The target is a PDZ domain-containing protein from a Candidatus Rokubacteria bacterium.

Target sequence: MRLTSMPRAMVGERISAEFGFLLRDPEVQGGEATGRVGTTVPAIASVIRGGAADRAGLEAGDVILQINEQPVLSRDGAREALADASPERPLSLTVRRGGSRLSVTLPSP

Starting minibinder sequence: QRREEERRIKEAFKRFLRRTRNERTRLYIIIFLRWFEENGEPFTKENLMKFAYWFAGSSGSKLTEEELIKFIKSQ

Folding the sequences together gives this model.
């Protein structure tokens, strides 16, 4: 019986949508030319204009390194960490953009 | 019955995605497409409605899911 529980990955993706961003598709590795082929990078695919993520300066291409207090090493890890977040509170991200690490705090949507 | 109807619904959903101007509705559609692909869920009206209500039913979700639900009901 599939009770009312939503898979945590889907809860996490819903949280990202509420904050106005979308994680990159879990590509079949063919699209990643670097040695990170075979790992699913927790990167931002897009950001809604005017949403919380956009207002806080999150950008497509940013690679998530940490969500709130949870280090993130993979797309699956990002979805798990997002599943623990709440749209009622700000969401703190640490991202890598190019060669820089940036702290971004997304206001509650 | 079967596979053809599911394909028709899937294609209609993709057309809806291409024509939707609301960015949040687009994210919902993308997430639904990913879920169906990731879990092998058939593209039936019943499954799409289940997902739409599941998405809309949690606290704090005020995305434009109403447009998505309206679209699914019209299929």
């Amino acid at each position: 019986m599939r009770l009312t529980s939503m898979p945590r990955a889907m809860v996490g993706e819903r949280i990202s949508a509420e904050f106005g961003f979308l994680l990159r598709d879990p590509e079949v590795q063919g699209g990643e030319a670097t040695g990170r082929v075979g790992t699913t990078v927790p990167a931002i695919a897009s950001v809604i204009r005017g949403g919380a993520a956009d207002r806080a300066g999150l950008e497509a291409g940013d690679v998530i390194l940490q969500i709130n207090e949870q280090p993130v090493l993979s797309r699956d890890g990002a979805r798990e960490a997002l599943a623990d977040a709440s749209p009622e509170r700000p969401l703190s991200l640490t991202v890598r953009r190019g060669g820089s690490r940036l702290s971004v705090t997304l206001p509650s949507p | 019955q079967r596979r053809e109807e599911e394909r028709r619904i899937k294609e209609a959903f993709k057309r809806f995605l291409r024509r939707t101007r609301n960015e949040r509705t687009r994210l919902y559609i993308i997430i639904f497409l990913r879920w169906f692909e990731e879990n092998g869920e058939p593209f039936t009206k019943e499954n799409l409605m289940k997902f739409a209500y599941w998405f809309a039913g949690s606290s704090g979700s005020k995305l434009t899911e109403e447009e998505l639900i309206k679209f699914i009901k019209s299929q």

All structures and binding effects described here are computed estimates that await experimental confirmation.

## Round 1: Leu27, Phe55 and Ser61

The binder first receives p.Leu27Gly, p.Phe55Val and p.Ser61Ala. Leu27, in its second helix, rests against target Ala17, Phe21, Leu22 and Ile48. Phe55, in the third, lies against target Arg14 with a backbone hydrogen bond, and loop residue Ser61 grazes target Glu18.

Computed against the starting design, the first incumbent, the outcome is strongly negative for binding. No reliable bound arrangement emerges. Glycine probably empties a hydrophobic site and destabilises the helix, although the three effects cannot be separated.

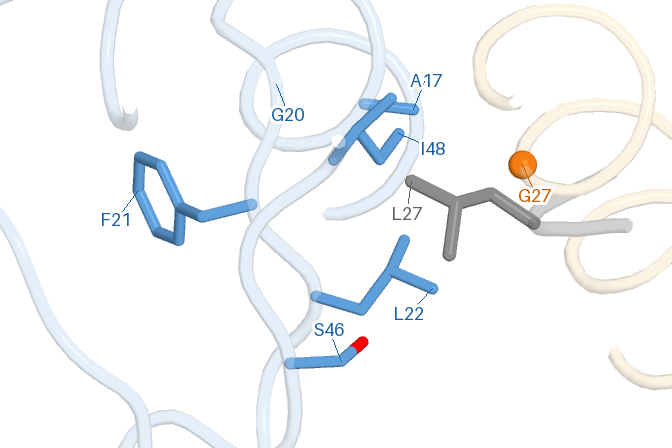
The site of p.Leu27Gly near target Ala17, Phe21, Leu22 and Ile48, with the old side chain gray, the new orange and target residues blue. Only one of the repeated predictions is pictured each time, with dashes for its possible hydrogen bonds; the text goes by what most predictions agree on, which may be fewer bonds.

## Round 2: Ile31 and Arg34

Next come p.Ile31Val and p.Arg34Glu, both in the second helix. Ile31 touches target Met10, Glu13 and Leu22. Arg34 forms salt bridges with target Glu13 and Asp25 and a hydrogen bond to the target's Leu23 backbone.

Grafting these onto the incumbent greatly loosens its predicted grip. The complex becomes uncertain, plausibly because glutamate faces two acidic residues while valine fills less hydrophobic space.

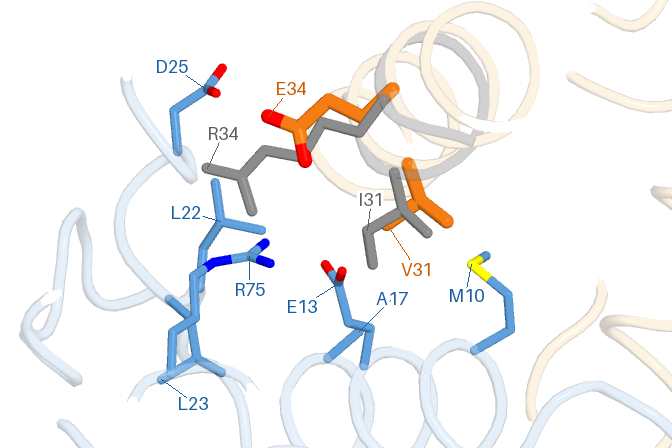
Replacements p.Arg34Glu and p.Ile31Val, laid onto the earlier pose, near target Met10, Glu13, Leu22 and Asp25.

## Round 3: Leu27 and Lys50

Here p.Leu27Met alters the residue facing target Ala17, Phe21, Leu22 and Ile48, while p.Lys50Gln alters a third-helix residue without lasting target contact.

The variant gains predicted affinity and becomes the incumbent. Met27 keeps leucine's partners and adds target Gly20 and Val47, and binder Phe32 now meets target Met10. Since Gln50 stays clear of the target, methionine's longer, flexible side chain is the likelier cause, though it is not tested alone.

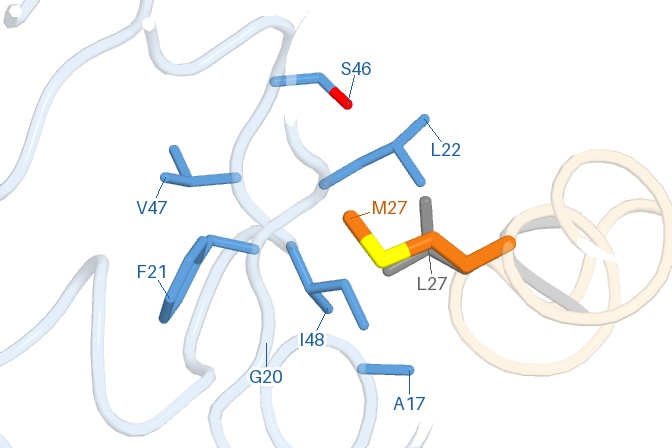
Replacement p.Leu27Met among target Ala17, Gly20, Phe21, Leu22, Val47 and Ile48.

## Round 4: Glu23 and Arg34

This round pairs p.Glu23Arg with p.Arg34His. Glu23, in the second helix, touches target Ile48 and engages target Arg49 through a salt bridge and a backbone hydrogen bond. Arg34 contacts target Leu22, Leu23 and Asp25.

From what the model says, the pair likely diminishes binding severely. The binder cannot be placed with confidence. Arg23 may repel target Arg49, and the rigid histidine ring may fit poorly.

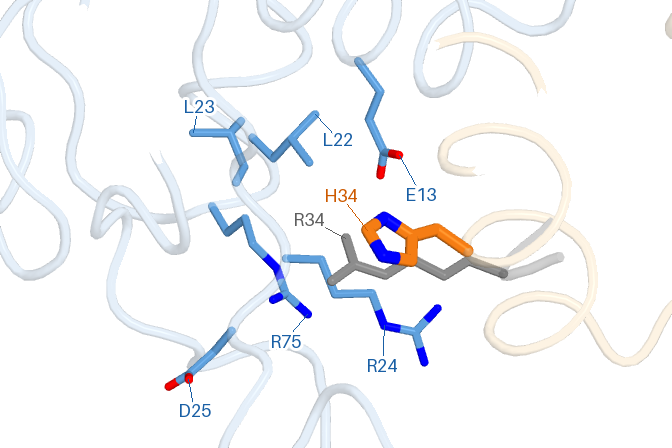
Replacement p.Arg34His near target Glu13, Leu22, Leu23 and Asp25.

## Round 5: Tyr28 and Ala56

The replacements are p.Tyr28Trp, at a second-helix residue resting on target Ala17, and p.Ala56Asp, at a third-helix residue that does not engage the target.

In this variant, predicted recognition of the target is poorer than in the incumbent. Trp28 only brushes target Ala17, Asp56 finds no partner, and binder Phe32 loses target Met10. Either the larger ring or aspartate's low helix propensity could disturb the fit.

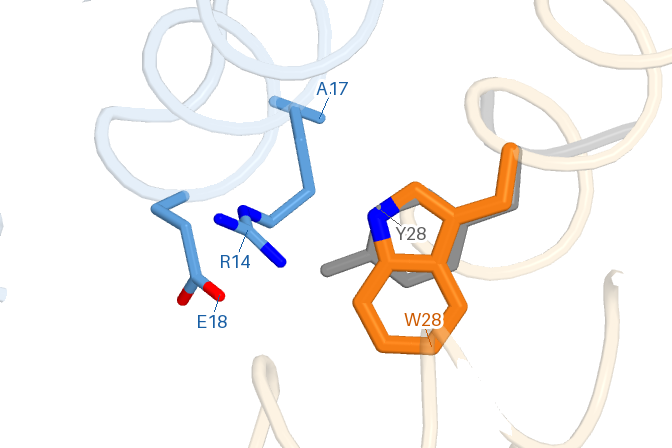
Replacement p.Tyr28Trp beside target Arg14, Ala17 and Glu18.

## Round 6: Trp54

Trp54, in the binder's third helix, covers the target loop from Thr4 to Pro7 and undergoes p.Trp54Phe.

The prediction would seem to leave affinity about where it was, and the incumbent stays. Phe54 retains only target Met6, suggesting that the wider loop coverage adds little in this particular design.

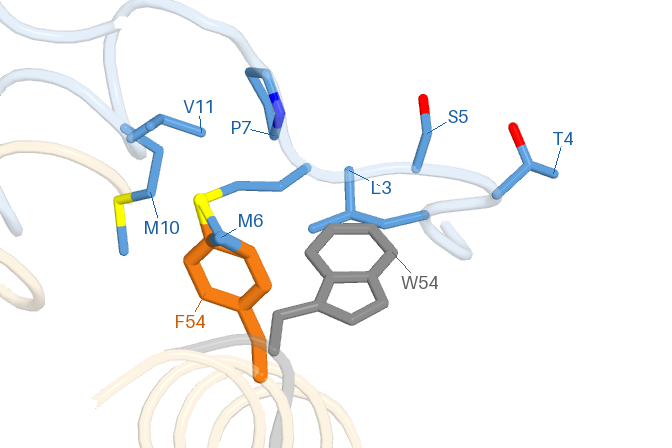
Replacement p.Trp54Phe beside target Thr4, Ser5, Met6 and Pro7.

## Round 7: Arg24, Ile31 and Phe55

This variant combines p.Arg24Pro, p.Ile31Val and p.Phe55Met. Binder Arg24, in the second helix, touches target Ile48 and hydrogen-bonds to the backbone of target Ala17 and Glu18. Ile31 meets target Glu13 and Leu22, and Phe55 meets target Met6, Met10 and Arg14.

The computed outcome is strongly negative for binding. No dependable complex results. Proline may distort the helix, but Val31, present in a second large setback, is also a suspect.

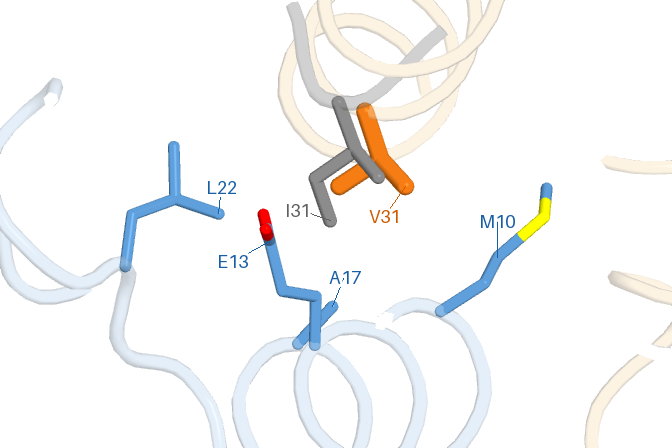
Replacement p.Ile31Val near target Met10, Glu13, Ala17 and Leu22.

## Round 8: Trp35

The single replacement p.Trp35Glu affects a second-helix ring lying across target Pro7 and Met10.

Grafting it onto the incumbent loosens the modelled grip. Glu35 keeps target Met10 and forms a salt bridge with target Arg79, but loses target Pro7 and approaches the like-charged target Glu13. The ion pair apparently cannot offset the repulsion and lost hydrophobic cover.

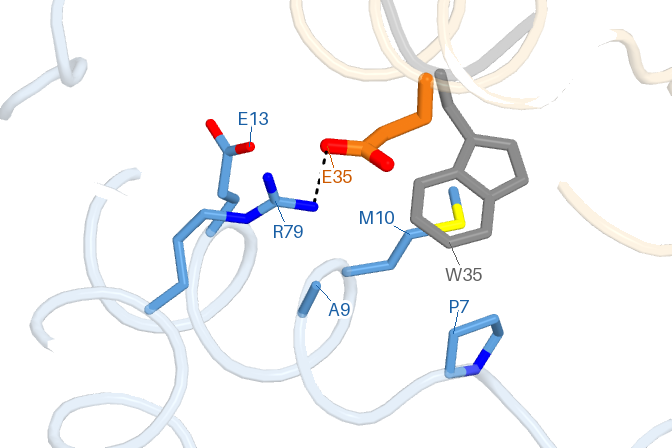
Replacement p.Trp35Glu near target Pro7, Met10, Glu13 and Arg79.

## Round 9: Glu38

Further along that helix, p.Glu38Asp shortens a side chain that forms a salt bridge with target Arg79 and lies near target Glu13.

The variant loses predicted affinity. Asp38 makes no persistent contact with the target. Because the charge is unchanged, the likely explanation is reach: aspartate is one methylene group shorter.

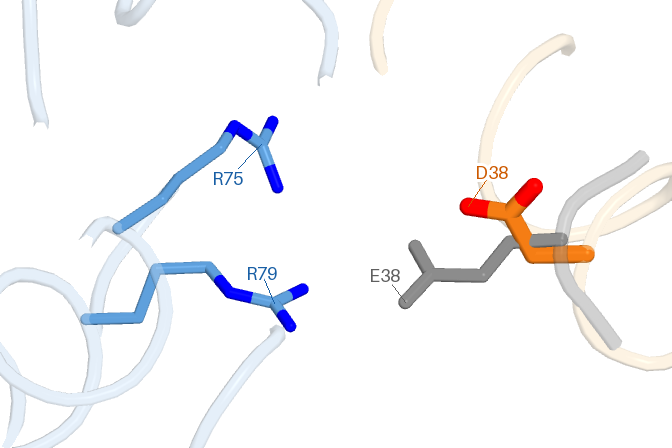
Replacement p.Glu38Asp near target Arg75 and Arg79.

## Round 10: Arg34, Trp35 and Asn47

Here p.Arg34Trp and p.Trp35Met accompany p.Asn47Gln. Arg34 engages target Leu22, Leu23 and Asp25, Trp35 covers target Pro7 and Met10, and Asn47, in the third helix, has no regular target partner.

According to the model, the combination likely diminishes binding greatly. The binder's placement is unresolved. A bulky ring may not suit the polar surroundings of position 34, while Met35 offers less hydrophobic surface than tryptophan.

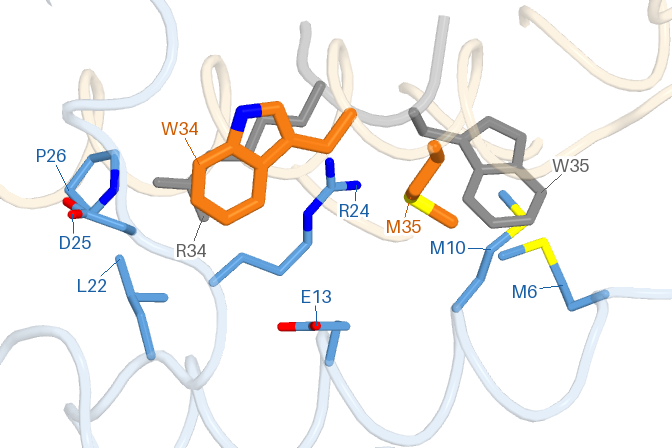
Replacements p.Arg34Trp and p.Trp35Met near target Met10, Glu13, Leu22 and Asp25.

## Round 11: Phe32

The replacement p.Phe32Ile exchanges a second-helix aromatic residue touching target Met10 for a smaller, branched one.

Predicted recognition improves, making this variant the incumbent. Ile32 scarcely reaches target Met10, so the contacts do not explain the gain; better packing within the binder is one possibility.

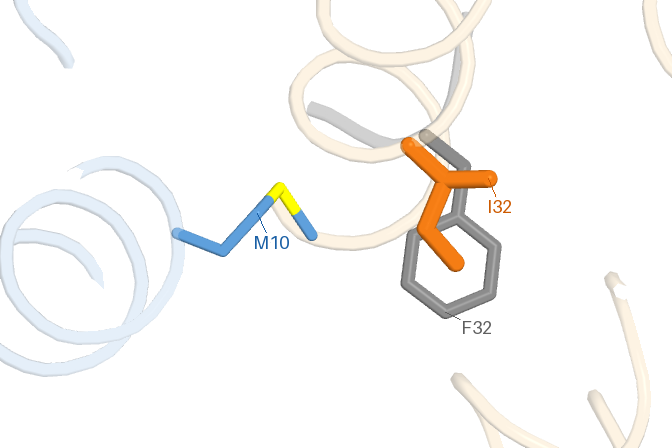
Replacement p.Phe32Ile beside target Met10.

## Round 12: Arg24 and Trp35

Now p.Arg24Leu joins p.Trp35Glu. Binder Arg24 hydrogen-bonds to the backbone of target Ala17 and Glu18, and Trp35 still covers target Pro7 and Met10.

It would seem that the pair leaves modelled affinity lower. Leu24 rests on target Ala17, and binder Ser58 gains contact with target Arg14. Glu35 again trades target Pro7 for Arg79 while approaching Glu13, and its earlier result suggests that it could account for the loss.

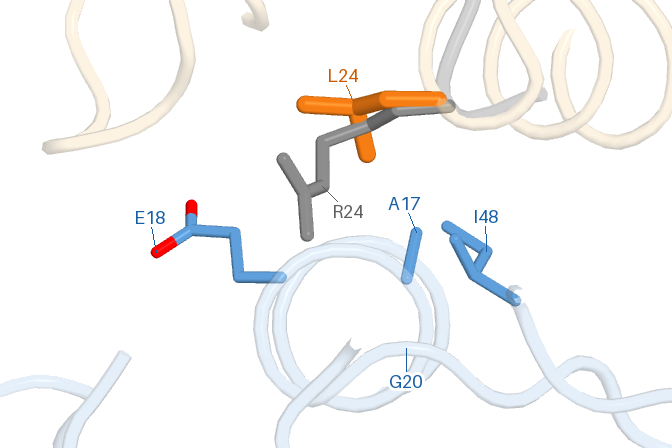
Replacement p.Arg24Leu near target Ala17, Glu18 and Ile48.

## Round 13: Glu23, Arg24 and Phe55

This round combines p.Glu23Gln, p.Arg24Leu and p.Phe55Met. In the incumbent, Glu23 touches target Ile48, binder Arg24 keeps its bonds to the target backbone, and Phe55 lies against target Met6, Met10 and Arg14.

Computed against the incumbent, the outcome is positive for binding, and all three are carried forward. Gln23 adds a hydrogen bond to the target's Arg49 backbone, Leu24 spans target Ala17 and Ile48, and Met55 keeps phenylalanine's partners. Binder Tyr28 also reaches target Arg14. Closer hydrophobic packing may contribute, but no single replacement can be credited.

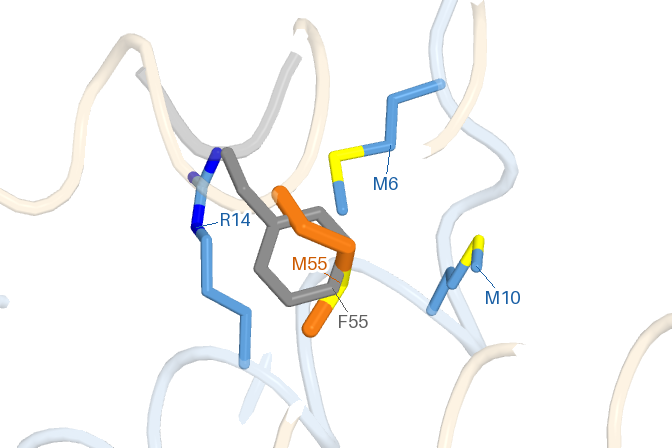
Replacement p.Phe55Met among target Met6, Met10 and Arg14.

## Round 14: Trp35 and Trp54

The replacements p.Trp35Glu and p.Trp54Phe are now combined. Trp35 covers target Pro7 and Met10, while Trp54 touches target Leu3, Ser5, Met6 and Pro7 and makes a backbone hydrogen bond with target Arg14.

Grafting both onto the incumbent loosens its predicted grip. Glu35 behaves as before, and Phe54 shifts toward target Met10, Val11 and Arg14. Binder Phe51 gains target Met6 as Met55 loses it, and binder Tyr28 loses target Arg14. Neither new residue covers target Pro7, which may matter.

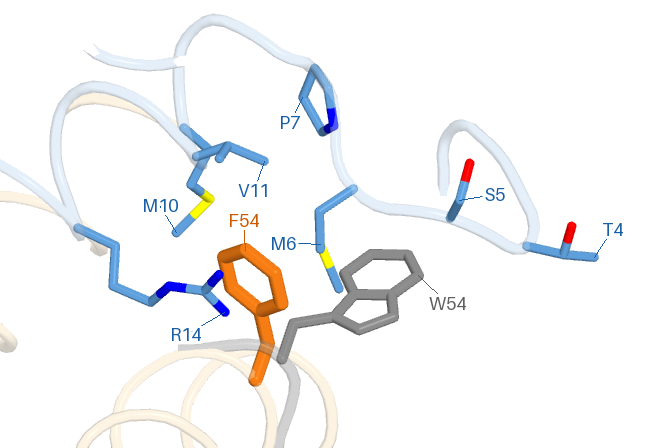
Replacement p.Trp54Phe near target Met6, Pro7, Met10, Val11 and Arg14.

## Round 15: Gly60

The replacement p.Gly60Lys adds a long, charged side chain at a binder loop position that does not engage the target.

The variant roughly keeps its predicted affinity and is not adopted. Lys60 forms a salt bridge with target Glu88 and a hydrogen bond to the target's Pro109 backbone. Such peripheral bonds may barely repay the cost of ordering and desolvating lysine.

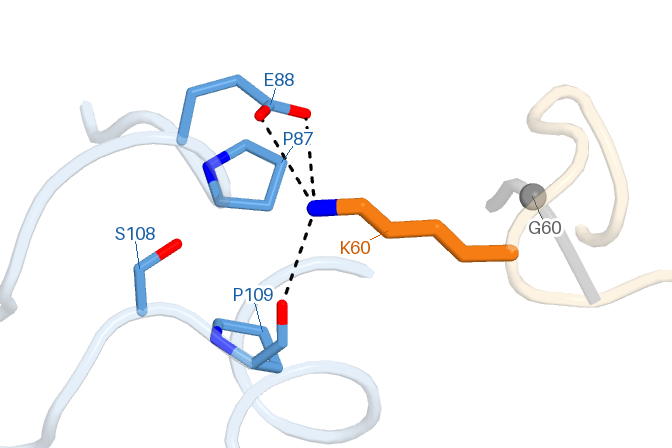
Replacement p.Gly60Lys near target Glu88 and Pro109.

## Round 16: Trp54

Here p.Trp54Phe is made alone in the current incumbent, where the tryptophan spans target Leu3, Ser5, Met6 and Pro7.

The model indicates that it likely diminishes binding. Phe54 touches target Met6, Val11 and Arg14 but releases the rest of the loop, and binder Tyr28 again loses target Arg14. Since the same replacement was neutral in round 6, the value of the larger ring appears to depend on the surrounding design.

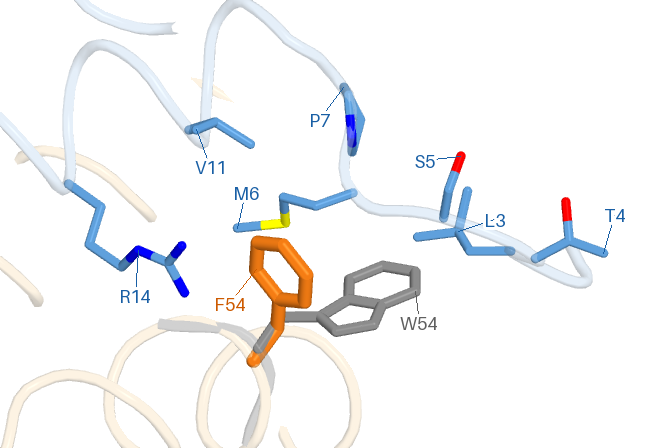
Replacement p.Trp54Phe beside target Leu3, Met6, Pro7, Val11 and Arg14.

## Round 17: Arg34

The replacement p.Arg34Gln neutralises a residue that forms salt bridges with target Glu13 and Asp25, contacts target Leu22 and Leu23, and lies near target Arg75.

Predicted recognition is about equal to that of the incumbent, which is retained. Gln34 touches only target Asp25, while binder Trp35 gains target Ala9. Relief of repulsion from target Arg75 may balance the lost bonds. The earlier setbacks involving this position therefore seem to reflect unsuitable substitutes or accompanying replacements more than a need for arginine.

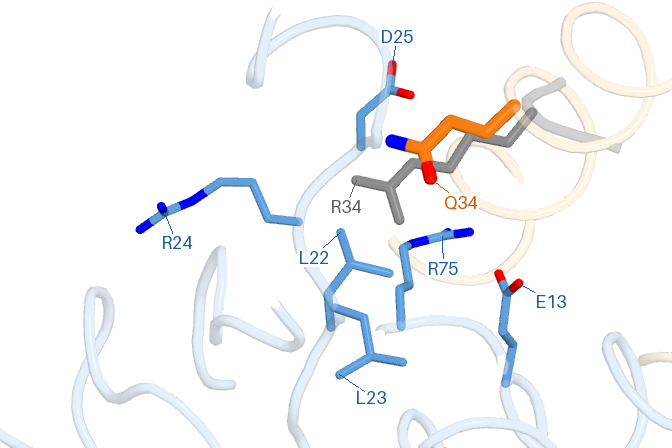
Replacement p.Arg34Gln near target Glu13, Asp25 and Arg75.

## Round 18: Glu6, Leu17 and Asn39

The replacements p.Glu6Gln and p.Leu17Ile lie in the binder's first helix, and p.Asn39Thr in its second. None of the original residues holds a contact with the target.

It would seem that the combination lowers computed affinity. The new residues also stay clear of the target, while binder Trp35 gains target Ala9 and binder Phe51 gains target Leu3. These contacts do not explain the loss, though beta-branched isoleucine and threonine might strain the helices.

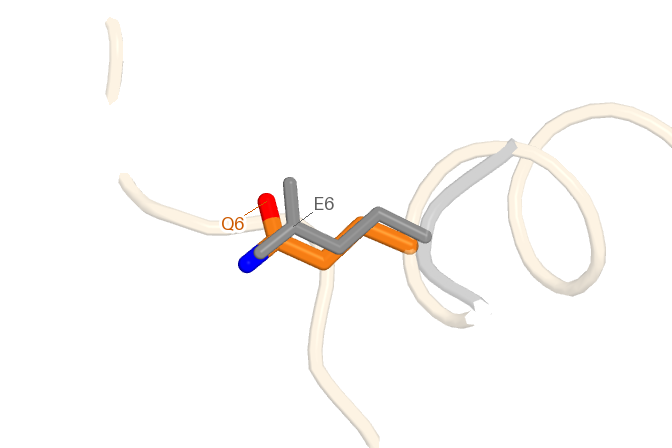
Replacement p.Glu6Gln, with no target residue close enough to be drawn.

## The resulting design and the target's preferences

The best design is the incumbent from round 13, carrying p.Glu23Gln, p.Arg24Leu, p.Leu27Met, p.Phe32Ile, p.Lys50Gln and p.Phe55Met. Its interface is modelled confidently, and its predicted binding is far better than that of the starting design.

Final sequence: QRREEERRIKEAFKRFLRRTRNQLTRMYIIIILRWFEENGEPFTKENLMQFAYWMAGSSGSKLTEEELIKFIKSQ

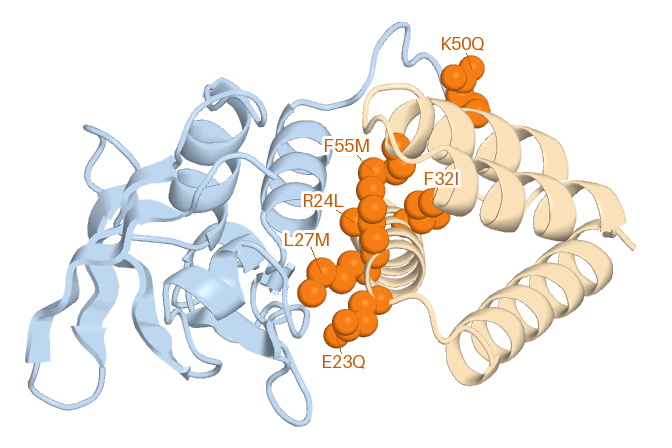
The final complex, with the target pale blue, the binder pale orange and side chains that differ from the start as orange spheres.

The predictions favor a largely hydrophobic face built from the binder's second and third helices. Binder Leu24, Met27, Ile30 and Ile31 together cover the patch around target Ala17, Leu22 and Ile48. Binder Trp35, Phe51, Trp54 and Met55 cover the region of target Met6, Pro7 and Met10, with both tryptophans worth keeping and isoleucine preferred to phenylalanine at neighbouring position 32. Binder Tyr28 and Ser58 meet target Arg14. At the polar margins, the predictions favor a glutamate at binder position 38, long enough to reach target Arg79, and accommodate glutamine at 23 and either arginine or glutamine at 34.

They disfavor glutamate at binder position 35 and aspartate at 38. More tentatively, because these were tested only in combinations, they argue against arginine at 23, proline at 24, glycine at 27, tryptophan at 28, valine at 31 or 55, and acidic or aromatic residues at 34. New salt bridges bring no predicted gain at either position where they arise, and are best not sought at the expense of hydrophobic coverage.